A surface made of β-strands and studded with threonines is an awkward thing to grip. Its small polar side chains offer little grease to bury, and any hydrogen bond to them has to compete with water. That was the problem posed by this site on RPABC3, a subunit shared by RNA polymerases I, II and III, here from Pseudocercospora. A few aliphatic and charged residues broke up the threonines, and the binder was a 113-residue nanobody.

The target sequence: MADAQLYEETFQCTTLITETYDRVHRVLGTSHDNTTSITLDINSELYPIGTQDSFNMLIASTLNLDGTKEEAATGWRPRNTEPSLADMWDYVCYGKVYKVEDPEDGDRIKVYVSFGGLLLCLDGPYKKLSPLKIEYVYMLLKK

The starting nanobody, numbered sequentially along its chain: DVQLVESGGGLVQPGGSLRLSCAASESLSSILIVAWYRQGPGEQRELVAVITLSRDTEYADSVKGRFTISRDNAKNMVYLLMSNLRPEDTAVYYCNRDEAAPWGQGTQVTVSS

This is the structural model for those sequences.
């Protein structure tokens, strides 16, 4: 039951690409331990990230603090009556892991996630990223 | 800290080609992202191209199709192959791993007839 929080890492934005999409910036960054690179398309009006900014990212299968997934038939839980994971984070998106690639040389893996058409790509050690499978996930960010 | 040193600039005619080099003082395999930037006279420094350890690339719109970034981790080198050069490509070119990291001296590229 400890599998609901699938991946957590701190990144620093090293390069910001601002010219490609209206109101969307492409953030390129590296993890604190220098093992993982991130490419993140982010709405620059809703959650701006600038060069040098550090941000924490959590990928989770559910927002429930006890790790249980909501069922479609019963899946309503009012935010103001029970705490959720989202209460501890600044920005939350819902999306889908849609592609997982194994580069030929070594124990690295690339994971691709779409949040309403906005890209997240994580490129790093297989051991850290292997819990991310083709499924719907939440991405949670805070600074 | 890893030092990145630019070289390979020069004077070239429009339509010509140059290959810029970025030499790393330590193992390039530990540098996840390397980018080339340029700064023309009186202009702000602008991103030109980016390459990741997995060799994913991104290019500024102004250079797409003309410039190619590559990396050779065994030789600790990152390259920028510039083709079909135009006068507006005239600039000092820099490579860096991070916009916060110290900038090198750069290498001057001048495109003029």
């Amino acid at each position: 039951m400890a599998d609901a929080q699938l991946y957590e890492e701190t990144f620093q934005c090293t390069t910001l690409i601002t010219e490609t999409y209206d109101r969307v910036h492409r953030v390129l960054g590296t993890s604190h331990d220098n093992t993982t690179s991130i490419t993140l398309d982010i709405n620059s009006e809703l959650y701006p990230i600038g060069t040098q900014d550090s941000f924490n990212m959590l990928i989770a299968s559910t927002l429930n603090l006890d790790g249980t997934k909501e069922e479609a038939a019963t899946g309503w839980r009012p935010r103001n009556t029970e705490p959720s994971l989202a209460d501890m984070w600044d920005y939350v998106c819902y999306g889908k892991v849609y592609k997982v690639e194994d580069p030929e040389d070594g124990d690295r893996i690339k994971v691709y996630v779409s949040f309403g058409g906005l890209l997240l790509c994580l490129d790093g050690p297989y051991k850290k990223l292997s819990p991310l499978k083709i499924e719907y996930v939440y991405m949670l960010l805070k600074k | 800290d890893v030092q990145l040193v630019e070289s390979g600039g020069g004077l070239v005619q429009p339509g010509g080609s140059l290959r810029l080099s970025c030499a790393a003082s330590e193992s390039l395999s530990s540098i996840l992202i390397v980018a080339w930037y340029r700064q023309g006279p009186g202009e702000q420094r602008e991103l030109v191209a980016v390459i990741t350890l997995s060799r994913d690339t991104e290019y500024a719109d102004s250079v797409k199709g003309r410039f190619t970034i590559s990396r050779d981790n065994a030789k600790n080198m990152v390259y920028l192959l510039m083709s079909n050069l135009r006068p507006e490509d005239t600039a000092v070119y820099y490579c860096n791993r991070d916009e916060a990291a110290p900038w090198g001296q750069g290498t001057q590229v001048t495109v003029s007839s």

All structures and binding changes here were predicted by computer, with nothing measured in the lab. A script chose the substitutions, applying each to the running best. In the starting model, the binder's CDR1 lay against the target around T30 and S37, CDR2 reached from target L28 to K110 and D123, and CDR3 ran beside target T14.

The first variant carried D98N in CDR3 and was predicted to bind more tightly than the starting design. Aspartate had rested against target T14. Asparagine kept that contact and added a hydrogen bond to target Q12, although binder L47 lost touch with target I17. A neutral amide can donate hydrogen bonds and is cheaper to take out of water than a carboxylate, which may explain the gain. D98N was carried forward.

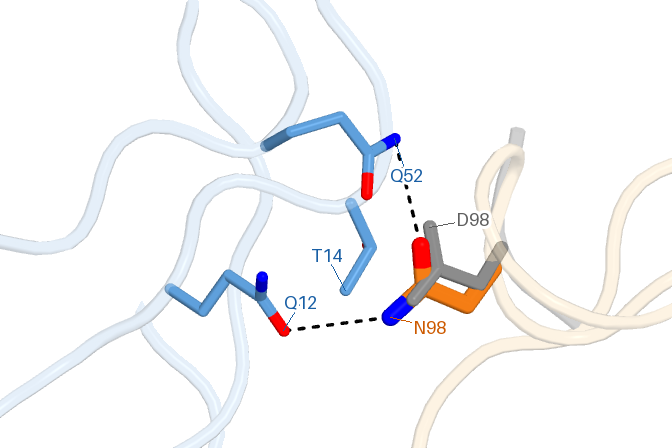
D98N beside target Q12, T14 and Q52, with the old side chain in gray, the new one in orange and target residues in blue. Dashes in these pictures mark polar contacts in a single prediction; the text counts only contacts that most of the models share.

Computationally, the binder carrying E58Y in CDR2 bound comparably to the running best. Glutamate had touched target I17 and formed a salt bridge with target R26, whereas tyrosine lay across the target's I17, R26 and L28. Broader packing seemed to pay for the lost charge pair and no more, so the running best stood.

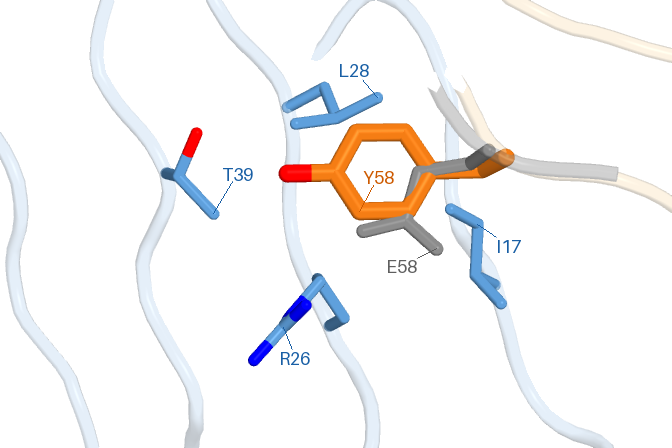
E58Y with target I17, R26, L28 and T39.

Applied to the running best, S30R in CDR1 was binding-neutral in the model and was not kept. Serine and arginine both hydrogen-bonded to target N34 through the backbone, and the longer side chain found no partner of its own.

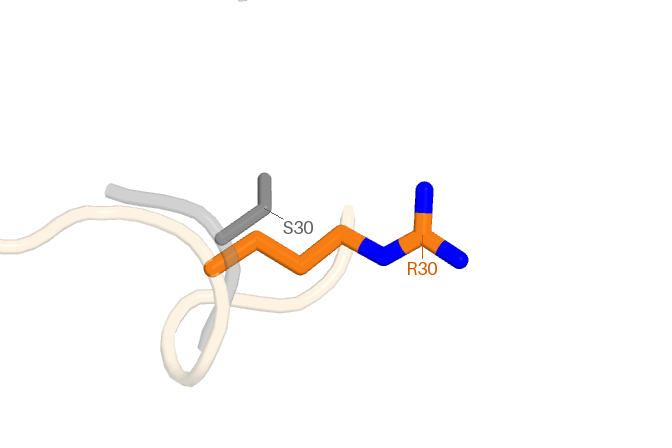
S30R, with no target residue near enough to be drawn.

Following E58Y and A100N together, the binder was expected to hold the target more tightly. Tyrosine again traded the salt bridge for packing, this time also hydrogen-bonding to target T39. In CDR3, alanine had simply leaned on target Q52, while asparagine hydrogen-bonded to it and to the backbone of target T51. The binder's framework residue Y37 also gained a hydrogen bond to target T15. Since E58Y alone had been neutral, the gain probably came from A100N, by itself or in concert with the tyrosine. Both substitutions were kept.

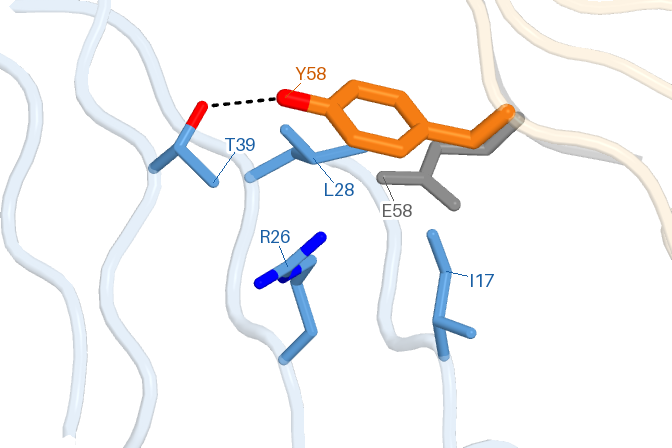
E58Y in the paired variant, with target I17, R26, L28 and T39.

The variant with T52F in CDR2 was computed to bind favorably compared with the running best, and replaced it. Threonine had made no lasting contact, but phenylalanine reached target L28, plausibly covering one of the site's few hydrophobic side chains. Elsewhere, binder Y58 gained a hydrogen bond to target E19, binder E99 gained one to the backbone of target L16, and binder S54 lost its bond to target D123.

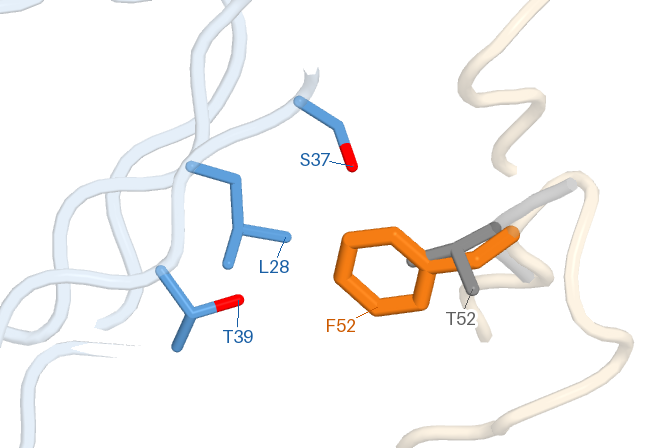
T52F with target L28, S37 and T39.

The reversion N100A strongly disfavored predicted binding and was discarded. Asparagine had tied CDR3 to target Q52 and the target T51 backbone, through hydrogen bonds that a methyl group cannot make. The alanine variant could not be placed reliably on the target, so its contacts were unknown, but the result supported the amide's importance.

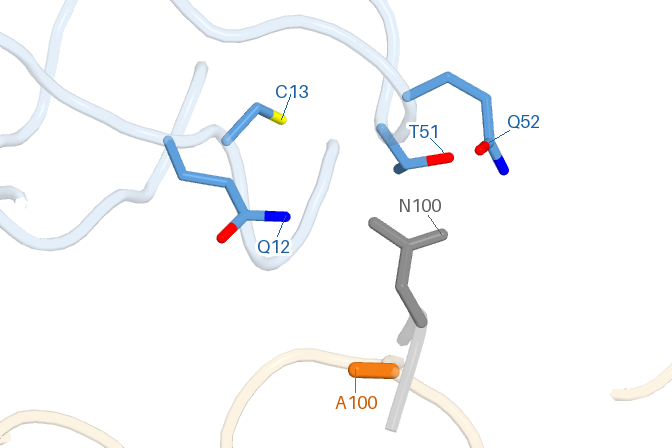
N100A laid onto the earlier design's pose, with target Q12, C13, T51 and Q52.

Following E99V, next door in CDR3, the binder was predicted to bind much less tightly, and the substitution was dropped. Valine preserved the backbone-to-backbone hydrogen bond with target T14 and the contact with target T51. It gave up glutamate's contact with target T15 and its hydrogen bond to the target L16 backbone, and binder Y37 lost its bond to T15 too. Apparently the position needed a side chain with reach and a polar tip.

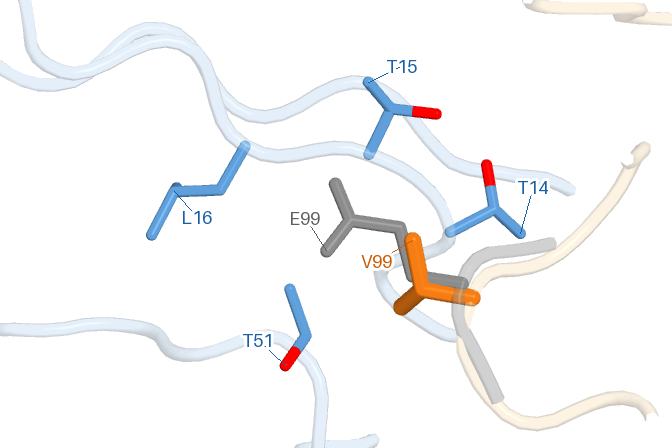
E99V with target T14, T15, L16 and T51.

In the model, the binder carrying S54I in CDR2 compared very unfavorably with the running best and was set aside. Serine had only grazed target K110 and D123, while isoleucine pressed against both and against target P103. The added contact did not explain the loss, though a bulky hydrocarbon may have crowded those charged groups or screened them from water.

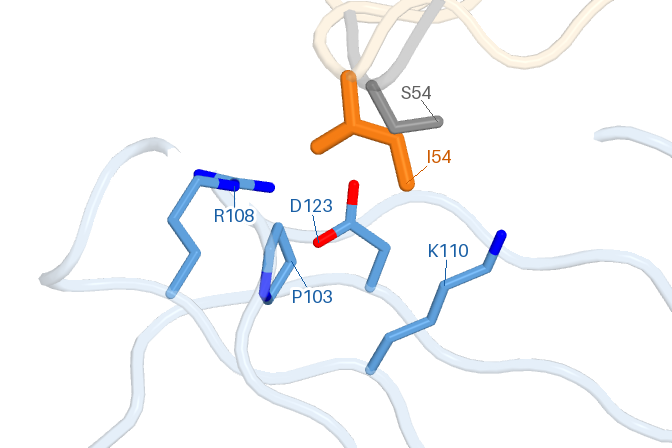
S54I with target P103, R108, K110 and D123.

Applied to the running best, L53G in CDR2 disfavored computed binding and was not retained. Leucine had lain against target R108, whose long side chain offers some nonpolar surface, and glycine made no persistent contact. Binder E99 also lost its hydrogen bond to the target L16 backbone. Lost packing and a floppier loop could each have contributed.

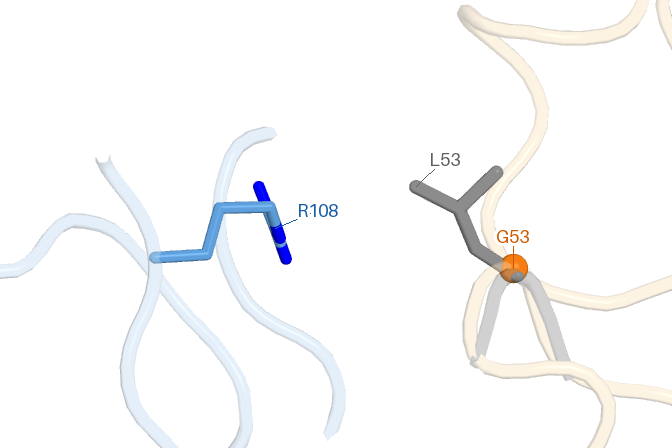
L53G with target R108.

With S54H, the binder was expected to bind less tightly, leaving the running best unchanged. Where serine had hardly met the target, histidine contacted the target's K110 and D123 and hydrogen-bonded to the latter. Binder N98 recovered a bond to target Q12 that had lapsed in the running best, while binder E99 lost its bond to target L16. Both larger residues tried at position 54 had fared worse than serine, suggesting a shortage of room that polarity only partly offset.

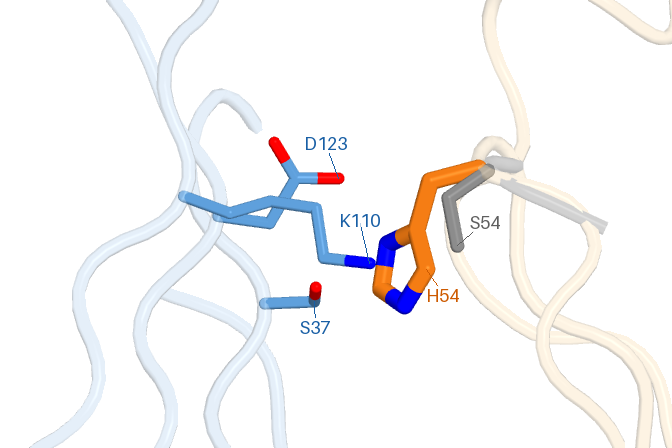
S54H with target S37, K110 and D123.

Computationally, the variant combining R55G in CDR2 with E99D in CDR3 bound far less favorably than the running best, and it was rejected. Neither residue at position 55 held a stable contact. Aspartate, like valine earlier, kept the target's T14 and T51 but missed T15 and L16, and binder N100 lost its bond to the target T51 backbone. This fitted a need for glutamate's length as well as its polarity, but the glycine could also have unsettled CDR2, so the blame could not be assigned.

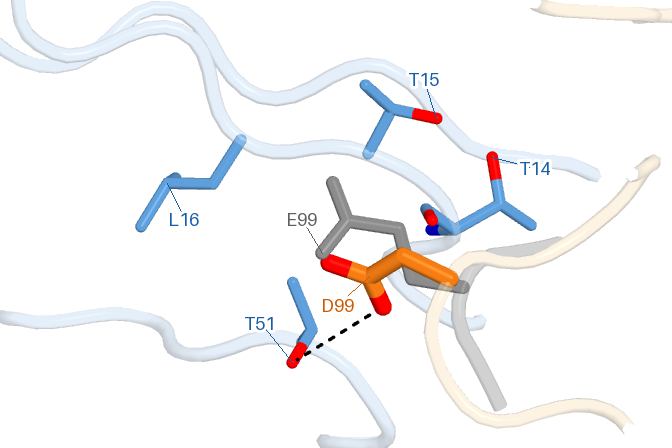
E99D with target T14, T15, L16 and T51.

Together, L32F in CDR1 and D56K in CDR2 heavily disfavored modelled binding, and neither was kept. Leucine had nestled among target T30 and N34 through S37, and aspartate had formed a salt bridge with target K110. No trustworthy arrangement of the new complex emerged. An oversized ring or a lysine facing another lysine could have been responsible, but neither substitution was tested alone.

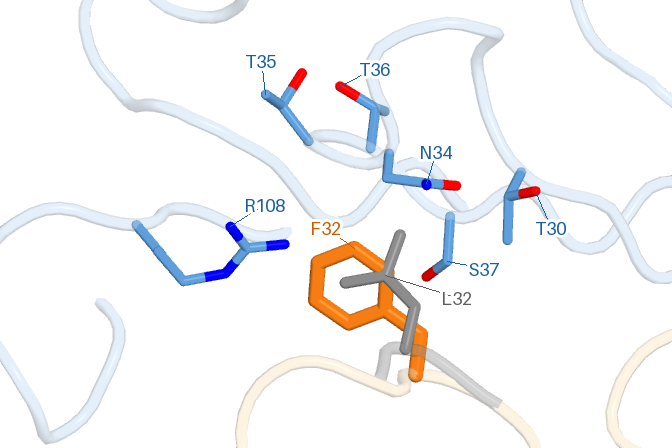
L32F with target T30, N34, T35, T36, S37 and R108.

Following V50P in CDR2, the binder was predicted to bind about as tightly as the running best, which stayed in place. Proline touched target L28 as valine had, so either compact nonpolar side chain seemed adequate. Binder Y58 exchanged its hydrogen bond to target E19 for one to target T39 and resumed its earlier packing against the target's R26 and L28.

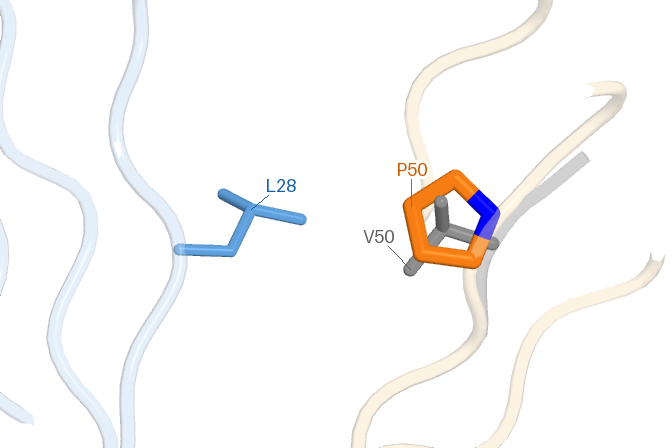
V50P with target L28.

The binder carrying S30A was computed to bind comparably to the running best and was not adopted. The backbone hydrogen bond to target N34 survived, as it had with arginine, again suggesting that the side chain mattered little. Binder I33 slipped away from target L28 at no evident cost.

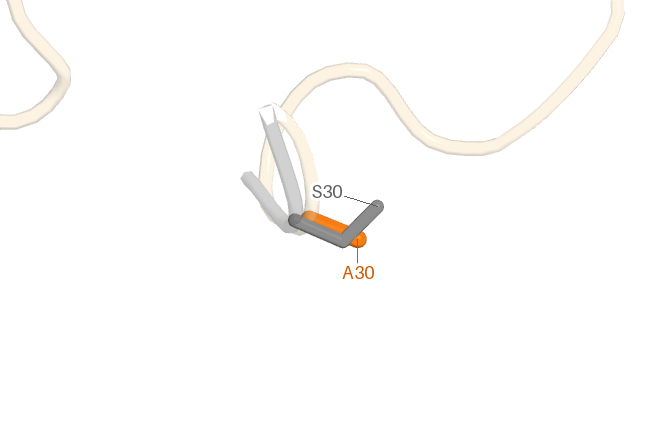
S30A, with no target residue close enough to appear.

Applied as a pair, Y58L and N98D were binding-neutral in the prediction, and the running best remained. Tyrosine had touched target I17 and hydrogen-bonded to target E19, whereas leucine settled against target L28, which binder I33 left. Position 98 contacted target T14 with either side chain, and binder D61 no longer sat near the like charge of target E19. Gains and losses may have cancelled, but the contacts did not show why undoing the once helpful D98N was now tolerated.

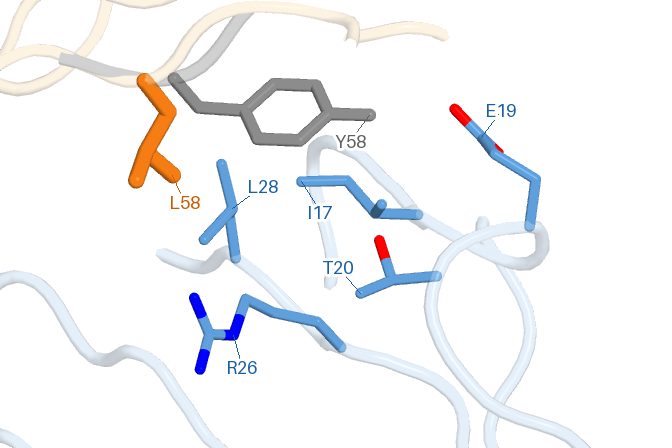
Y58L with target I17, E19, T20, R26 and L28.

The best design overall carried T52F, E58Y, D98N and A100N. It was predicted to bind far better than the starting nanobody, with a confidently modelled interface.

Its sequence: DVQLVESGGGLVQPGGSLRLSCAASESLSSILIVAWYRQGPGEQRELVAVIFLSRDTYYADSVKGRFTISRDNAKNMVYLLMSNLRPEDTAVYYCNRNENAPWGQGTQVTVSS

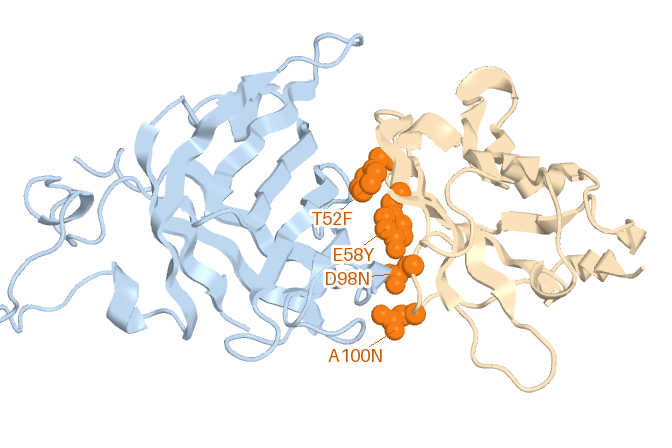
The whole final complex, with the target in pale blue, the binder in pale orange and the side chains that differ from the start as orange spheres.

Against this target, the predictions favored a CDR3 whose polar side chains could reach exposed backbone. Binder N100 engaged the target's T51 and Q52, while the long glutamate at binder position 99 paired with target T14 and stretched to L16. Asparagine at position 98 helped early, though its later value was less certain. They also favored hydrophobic cover for target L28, supplied by binder F52 alongside I33 and a compact residue at position 50, and a leucine at position 53 against target R108.

Binder L32 and the salt bridge from binder D56 to target K110 looked worth preserving, although they were only changed together. Binder positions 30 and 58 were more forgiving. The things to avoid, by these predictions, were bulk at position 54, a shorter side chain at 99, and stripping 53 or 100 down to glycine or alanine, respectively.